A nanobody against a Leifsonia PqqD family protein

The starting design is a nanobody that lies across a patch of strands and an adjoining loop on its target, the PqqD family protein from Leifsonia shinshuensis. All structures and binding effects described here are computed, not measured.

Target sequence: MVHRHARAVVSVETAAGRWAVADVTDFRQFVLTGTSGALWRSFDGHAPDGELVDRLLAAYPGHPASARAECRALIDELVTLRLLEPTHRPEQEQADDAGNGAAR

Starting nanobody: EVQLVESGGGLVQAGGSLRLFCAASGFTVSNYLMAWLRQAPGKRREWVALIDDDGAIAYADSVKDRFTISRDNAKNTVSLQMNSLKPEDTAIYFCARFSIRSRGLWGQGTQVTVSS

Computed backbone of the complex, before any changes:
Amino acid sequence: MVHRHARAVVSVETAAGRWAVADVTDFRQFVLTGTSGALWRSFDGHAPDGELVDRLLAAYPGHPASARAECRALIDELVTLRLLEPTHRPEQEQADDAGNGAAR
Amino acid sequence: EVQLVESGGGLVQAGGSLRLFCAASGFTVSNYLMAWLRQAPGKRREWVALIDDDGAIAYADSVKDRFTISRDNAKNTVSLQMNSLKPEDTAIYFCARFSIRSRGLWGQGTQVTVSS
Repeated sequence: MVHRHARAVVSVETAAGRWAVADVTDFRQFVLTGTSGALWRSFDGHAPDGELVDRLLAAYPGHPASARAECRALIDELVTLRLLEPTHRPEQEQADDAGNGAAR
Repeated sequence: EVQLVESGGGLVQAGGSLRLFCAASGFTVSNYLMAWLRQAPGKRREWVALIDDDGAIAYADSVKDRFTISRDNAKNTVSLQMNSLKPEDTAIYFCARFSIRSRGLWGQGTQVTVSS
């Protein structure tokens, strides 16, 4: 999956790895630090999430075995908060057999 | 109870300068992320500059090096100094408060018109 910062969101890095993030349509504000801040910086709308997580974990060779799952959960939370959105990919909208059973 | 009031807009020639003011009442500006946004006719509202509660500042690329956001805690105001103005800067300018714990807020806006 590939994500980008949501179009309605602006952000500024206030210190290394610390981000002030705001939605200009509903005025929600968030502060992202630590792993969330590092991941936030890496989303560019091009690299797959798994690749970004691999790069992050490579910088912390002592990380626990659960760290990949924790990073995926952080990404899911950012999507749930509407701070990340998937990139536009026309092929991802087709009704494949693998995905059609989850339709509303 | 809480309010933001923008002022300082007007008509200015291209290349000129203008200073906008945002007066806040009912809350302390230094406790919030404060921003300037703008909306040109027929276009979506876009961000211009922000200053957070730690004093960190960011600008949209289109105004970087020409505009300066500042905060006066004694007067409880946020200002936007706009230099080297271009016709593309013509818009209604809004001051906005962002918050984790309360509703976002913006004022009625102040018109800036840059003639060539």

Numbering is sequential along each chain and follows no antibody scheme. Residues mentioned below belong to the target up to position 31, and to the binder from 33 onward.

The binder's CDR2 covers the target's Val12 and Thr14, with Asp54 forming a salt bridge to Arg18. Leu33 in CDR1 rests against Gln29, while CDR3 meets Ala22, Val24, Phe27 and Gln29. In the framework, Trp47, Leu37 and Trp106 touch Val10, Val24 and Phe27, respectively. Each trial makes replacements in the best design so far, called the incumbent.

Does the variant with L50N and L105F hold onto the target as well as before? No, it is predicted to hold on far less well. Leu50 in CDR2 lies against the target's Val12, and Leu105 in CDR3 only grazes Phe27. Polar asparagine may be a poor partner for valine, but the variant has no reliable pose, and neither replacement can be singled out.

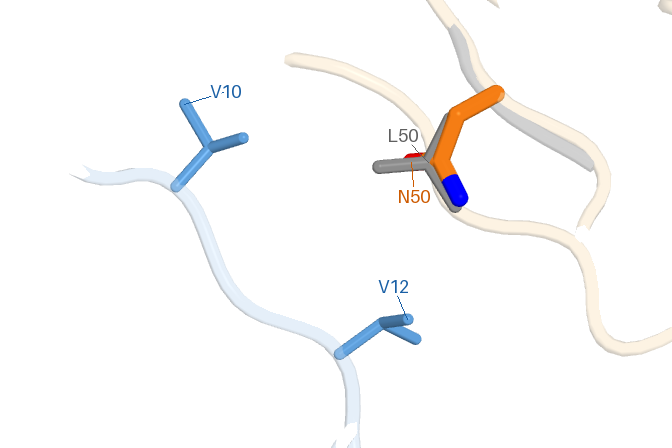
L50N overlaid on the earlier pose near Val10 and Val12, with the old side chain gray, the new one orange and target residues blue. Here and below, any dashes link polar atoms that lie close in one sampled model; only those that persist from model to model count as bonds in the text.

Suppose F98K were present. Would the nanobody become a poorer binder? Yes, a far poorer one by prediction. Phe98 in CDR3 spans the target's Ala22, Val24, Phe27 and Gln29, and with lysine no convincing complex emerges. In this setting, a flexible, charged chain probably cannot stand in for the broad nonpolar ring.

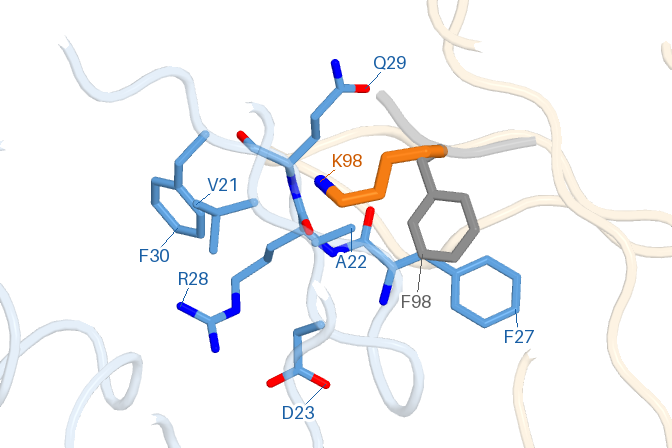
F98K overlaid on the earlier pose near the target's Ala22, Phe27 and Gln29.

Would you expect F98L to destabilise the complex? Yes, the model suggests severe destabilisation. Leucine keeps position 98 nonpolar, yet the docking becomes uncertain. Hydrophobicity alone seems insufficient here, perhaps because leucine covers less of the surface between Ala22 and Phe27.

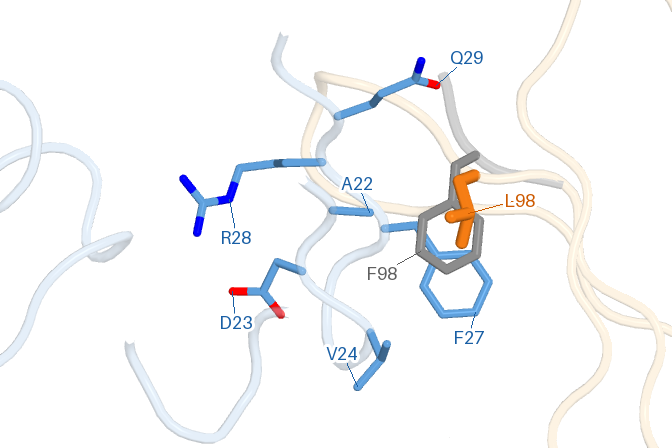
F98L overlaid on the earlier pose near the target's Ala22, Val24 and Phe27.

Relative to the incumbent, is the variant with D52P, G104E and L105H a tighter or a looser binder? Much looser, as computed. Asp52 in CDR2 touches Thr14, while Gly104 and Leu105 skim Phe27. Adding proline and removing glycine could both constrain the loops, though there is no dependable pose in which to check this.

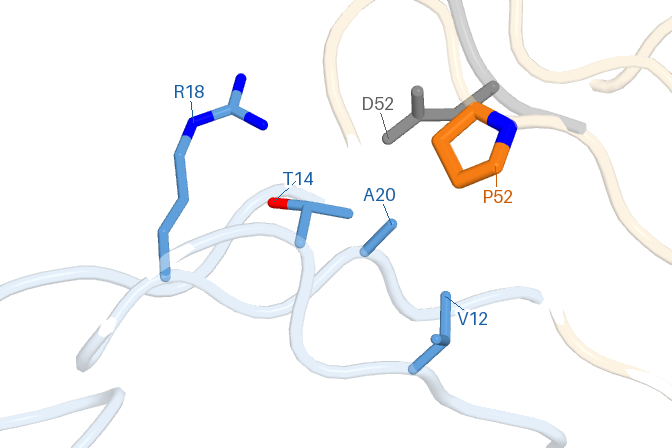
D52P beside the target's Val12, Thr14, Arg18 and Ala20.

Can I order F98M, I100Y and G104S together without worrying about losing binding? No, predicted binding drops sharply. All lie in CDR3, where Phe98 covers the nonpolar patch, Ile100 leans on Gln29 and Gly104 sits at the edge of Phe27. The variant finds no clear placement, and the responsibility cannot be divided.

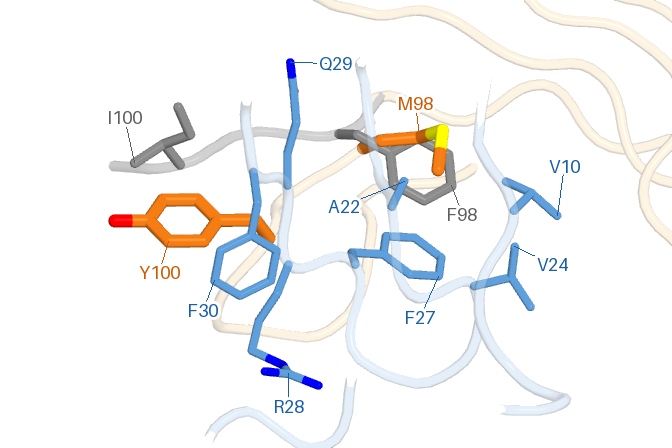
F98M and I100Y overlaid on the earlier pose near the target's Val24, Phe27 and Gln29.

If we make R97G, F98W and G104S, do we lose affinity? Yes, computed affinity falls steeply. Arg97 and Gly104 only brush Phe27, whereas Phe98 packs against it. Tryptophan may be too bulky, or moving glycine within CDR3 may reshape the loop; the modelled complex is too uncertain to say.

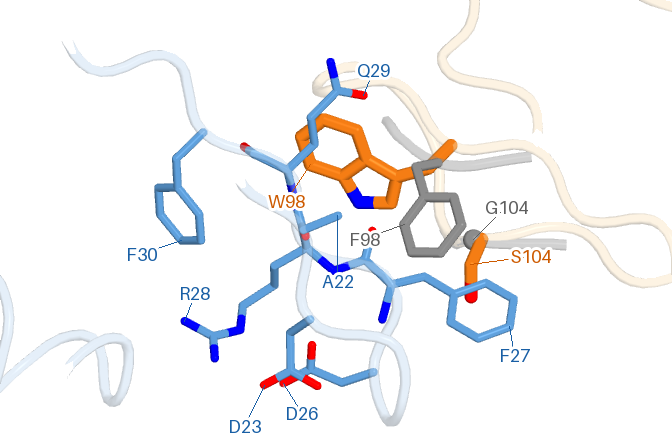
F98W and G104S overlaid on the earlier pose near the target's Ala22, Phe27 and Gln29.

Does the variant with L50Y, I100V and G104S keep its grip on the target? No, its predicted grip is far weaker, and no trustworthy pose is found. Tyrosine might crowd Val12 where Leu50 fits, and valine has less reach toward Gln29 than Ile100. Serine's effect near Phe27 cannot be separated from these. The starting design remains the incumbent.

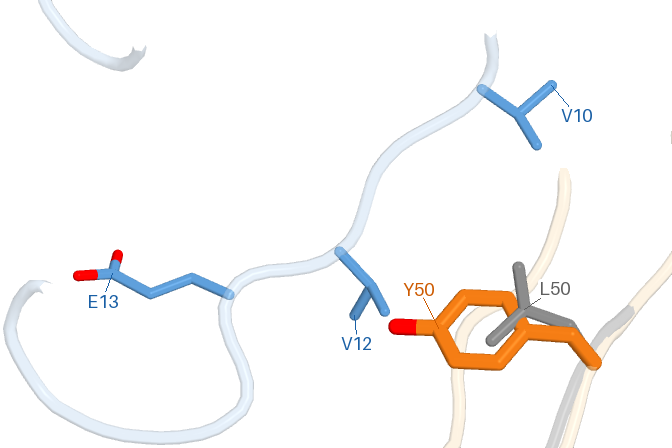
L50Y overlaid on the earlier pose near the target's Val10, Val12 and Glu13.

Suppose D52F, D53S and D54E were present. Would this be a poorer binder? No, it is predicted to be a better one, and all three CDR2 replacements carry forward. Where Asp52 touches Thr14, Phe52 lies across Val12, Ala20, Val21 and Ala22, small nonpolar residues that plausibly suit a ring better than a charge. The longer Glu54 keeps the Arg18 salt bridge and also reaches Thr14. Position 53 has no lasting contact before or after.

Nearby, Leu33 gains Ala22 and a backbone hydrogen bond to Gln29, and Trp47 takes over Val24 from Leu37. Leu50 leaves Val12, and Ala56 leaves Thr14. The improvement belongs to the set, since none of these replacements is tested alone.

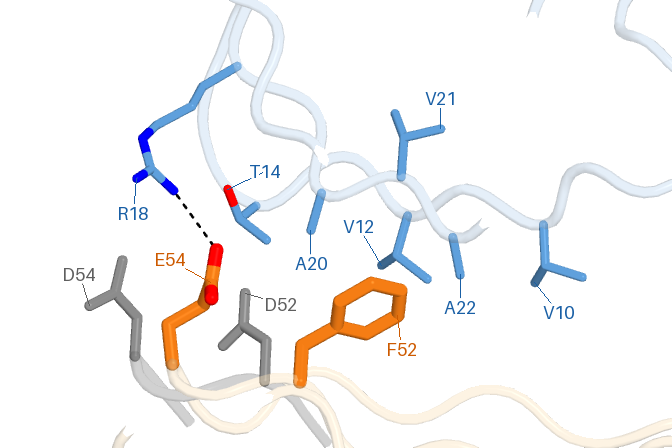
D52F and D54E beside the target's Val12, Thr14, Arg18, Ala20 and Ala22.

Would you expect L33T with F98W to destabilise the complex? Yes, it is likely to be greatly destabilised. In the new incumbent, Leu33 contacts Ala22 and Gln29, and Phe98 contacts Ala22, Val24, Phe27 and Arg28. Shrinking one side chain while enlarging the other may spoil their fit around Ala22, but the variant yields no credible pose.

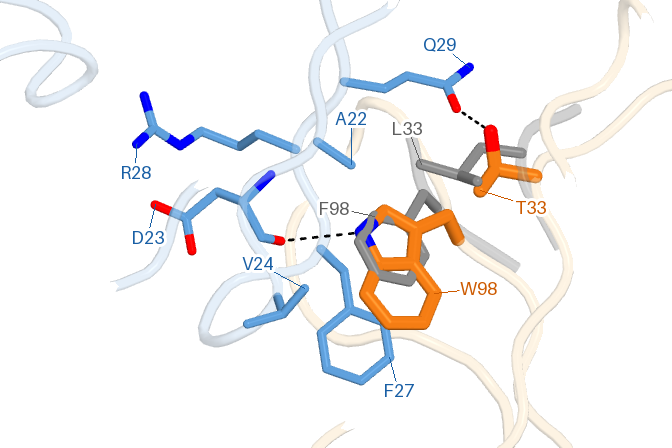
L33T and F98W beside the target's Ala22, Phe27 and Gln29.

Is the variant with F98M, I100W and G104W tighter or looser than the incumbent? Far looser in the prediction, with no settled docking. The Phe98 ring is lost, and large rings arrive at position 100, by Gln29, and position 104, by Phe27. CDR3 may be unable to accommodate so much reshaping.

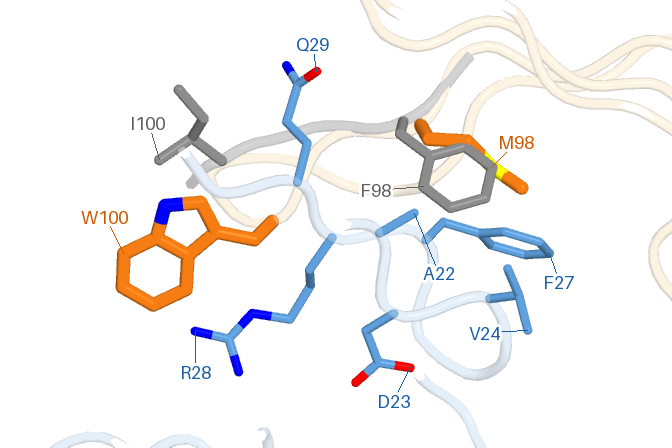
F98M and I100W overlaid on the earlier pose near the target's Val24, Phe27 and Gln29.

Can I order F52L without fear of losing binding? Yes, predicted binding improves, and this variant becomes the incumbent. Leu52 retains only Ala20 from the patch that phenylalanine covers. Leu33 loses Ala22 and its hydrogen bond to Gln29, and Leu50 loses a contact with Val24.

CDR3, however, gains: Ala96 meets Phe27, and Arg101 rests on Phe30 and forms a backbone-to-backbone hydrogen bond with Gln29. With Phe98 present, the smaller residue at 52 may let this loop settle closer to the target.

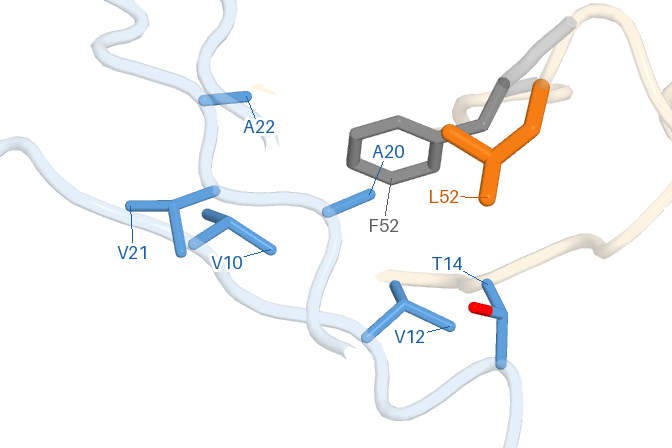
F52L beside the target's Val12, Ala20, Val21 and Ala22.

If we make F98L and G104W, do we lose affinity? Yes, a great deal of predicted affinity, and the pose becomes unreliable. In this incumbent, the backbone of Gly104 hydrogen-bonds to those of Asp26 and Phe27, a close approach that tryptophan could obstruct. Leucine also removes the Phe98 ring, a change already unfavorable by itself in the starting design.

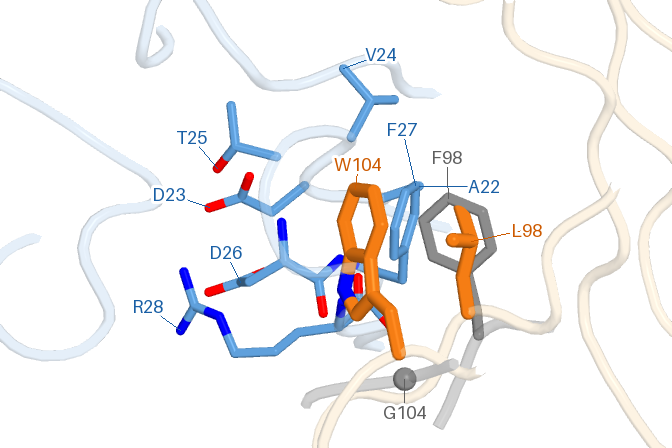
F98L and G104W overlaid on the earlier pose near the target's Val24, Asp26 and Phe27.

Does the variant with F98D, S102Y and G104P hold on as well as the incumbent? No, its modelled hold is far poorer, with no well-defined complex. Aspartate brings charge to the largely nonpolar site of Phe98, and proline lacks the backbone NH that Gly104 can offer for hydrogen bonding. Ser102 only skirts Phe27 and Arg28, so tyrosine's part is unclear.

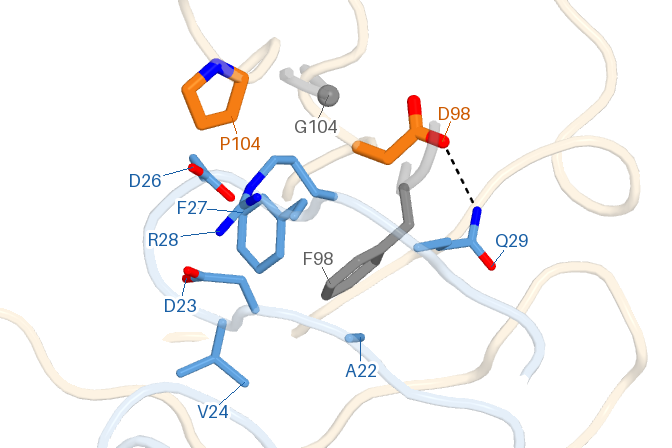
F98D and G104P beside the target's Val24, Asp26 and Phe27.

Suppose F98K were present in this incumbent. Would it become a poorer binder? Yes, far poorer according to the model, which cannot place it with assurance. With leucine at 52, lysine apparently fails to make up for the packing of Phe98 against Ala22, Val24, Phe27 and Arg28.

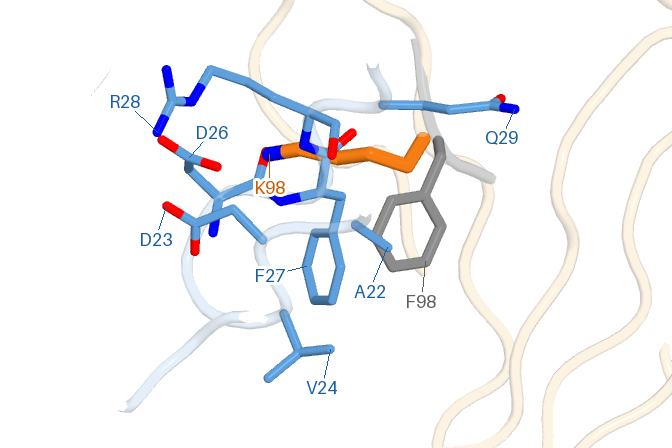
F98K overlaid on the earlier pose near the target's Ala22, Val24, Phe27 and Arg28.

Would you expect L52D with R97K to destabilise the complex? Yes, it is predicted to be less stable, though it still docks. Asp52 touches Ala20 as leucine does, and Lys97, like arginine, hardly reaches Phe27. Leu33 even recovers Ala22 and its hydrogen bond to Gln29, while Ala56 gains Val12. The contacts do not explain the decline, although a charge against nonpolar Ala20 may be costly.

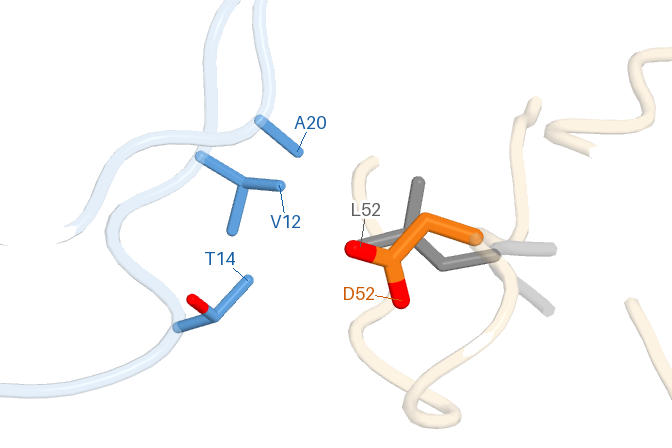
L52D beside the target's Val12, Thr14 and Ala20.

Compared with the incumbent, does the variant with I57T, F98T and I100R bind more tightly or more loosely? Much more loosely, by prediction. Ile57 in CDR2 has no regular contact, but Phe98 and Ile100 pack around Phe27 and Gln29. Making both polar may undo that packing, though the uncertain pose leaves the cause open.

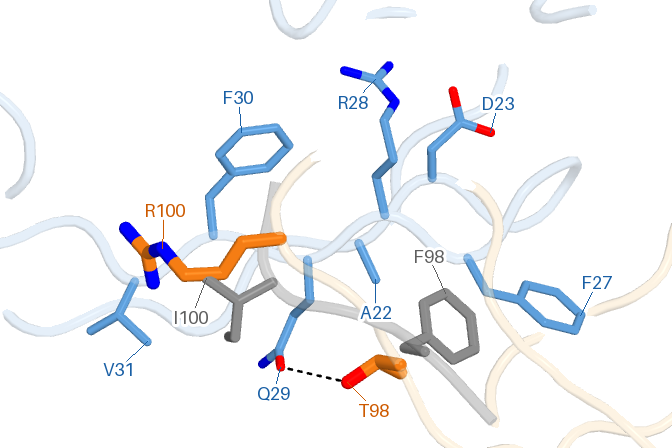
F98T and I100R beside the target's Phe27, Arg28 and Gln29.

Can I order A96L and F98V and count on keeping binding? No, binding is expected to fall heavily. Ala96 and Phe98 both press on Phe27, and shifting bulk from 98 to 96 gives no believable complex. Leucine may crowd the target's ring, or valine may leave a gap. The Leu52 design remains the incumbent.

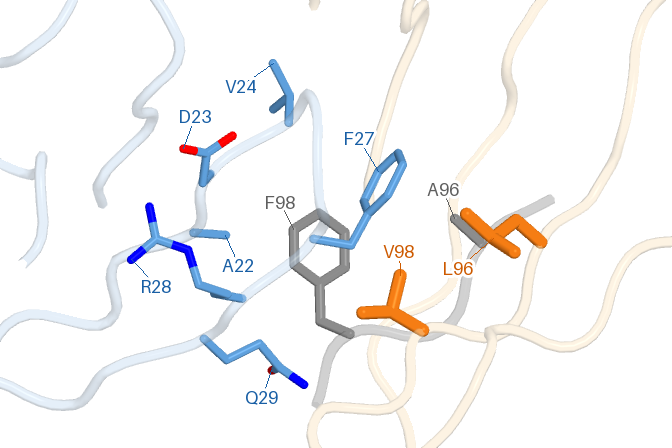
A96L and F98V beside the target's Ala22, Val24 and Phe27.

If we make L52F and F98K, do we lose affinity? No, predicted affinity rises greatly, and both replacements are kept. The pose shifts, and Phe52 extends from Ala20 to Val21, Ala22 and Gln29. Lys98 retains only Phe27, presumably through its hydrocarbon stem. Leu33 gains Ala22 and, with Ala35, closes around Phe27. In exchange, Ser99 gives up backbone hydrogen bonds to Phe27 and Gln29, and Ile100 leaves Gln29.

The replacements appear to depend on each other. Phe52 ranks below Leu52 when position 98 is phenylalanine, and Lys98 fares badly alongside either Asp52 or Leu52. Perhaps removing the ring at 98 permits a new seating that needs the ring at 52 to support it.

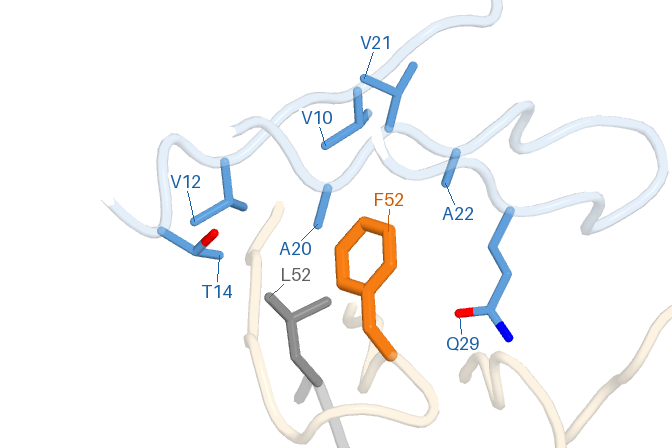
L52F beside the target's Ala20, Val21, Ala22 and Gln29.

The best design overall carries D52F, D53S, D54E and F98K. It ranks far above the start, with a confidently predicted interface.

Its sequence: EVQLVESGGGLVQAGGSLRLFCAASGFTVSNYLMAWLRQAPGKRREWVALIFSEGAIAYADSVKDRFTISRDNAKNTVSLQMNSLKPEDTAIYFCARKSIRSRGLWGQGTQVTVSS

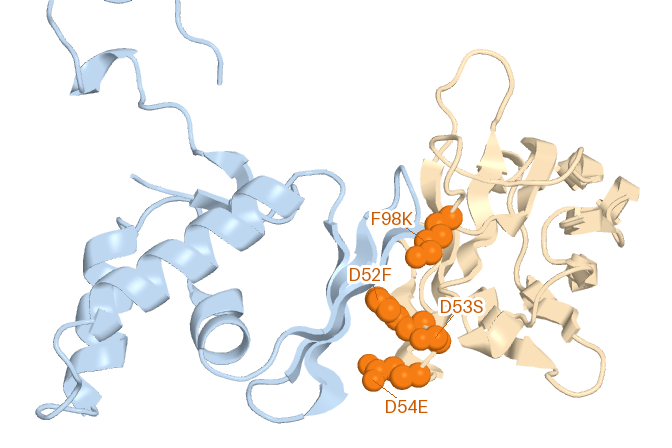
The whole final complex, with the target pale blue, the binder pale orange and side chains that differ from the start as orange spheres.

What does this target want from a binder? The predictions favor a largely nonpolar cradle for its Phe27, built from the binder's Leu33, Ala35, Leu37, Ala96, Lys98 and Trp106. They favor an aromatic ring at 52 across Ala20, Val21, Ala22 and Gln29, provided it is paired with lysine at 98. Hydrophobic Trp47 and Leu50 cover Val10 and Val24, and small Ala56 meets Val12. Polar partners complete the interface: acidic Glu54 for Arg18, Ser53 hydrogen-bonding to Gln29, and Arg103 to Thr25.

The predictions argue against replacing Phe98 without Phe52 in place, and even with it, only lysine succeeds among the residues tried. Polar or bulky residues at 50, aspartate at 52 and replacements of Gly104 also look risky, though they are tested only alongside other changes. Above all, the predictions favor choosing positions 52 and 98 as a pair.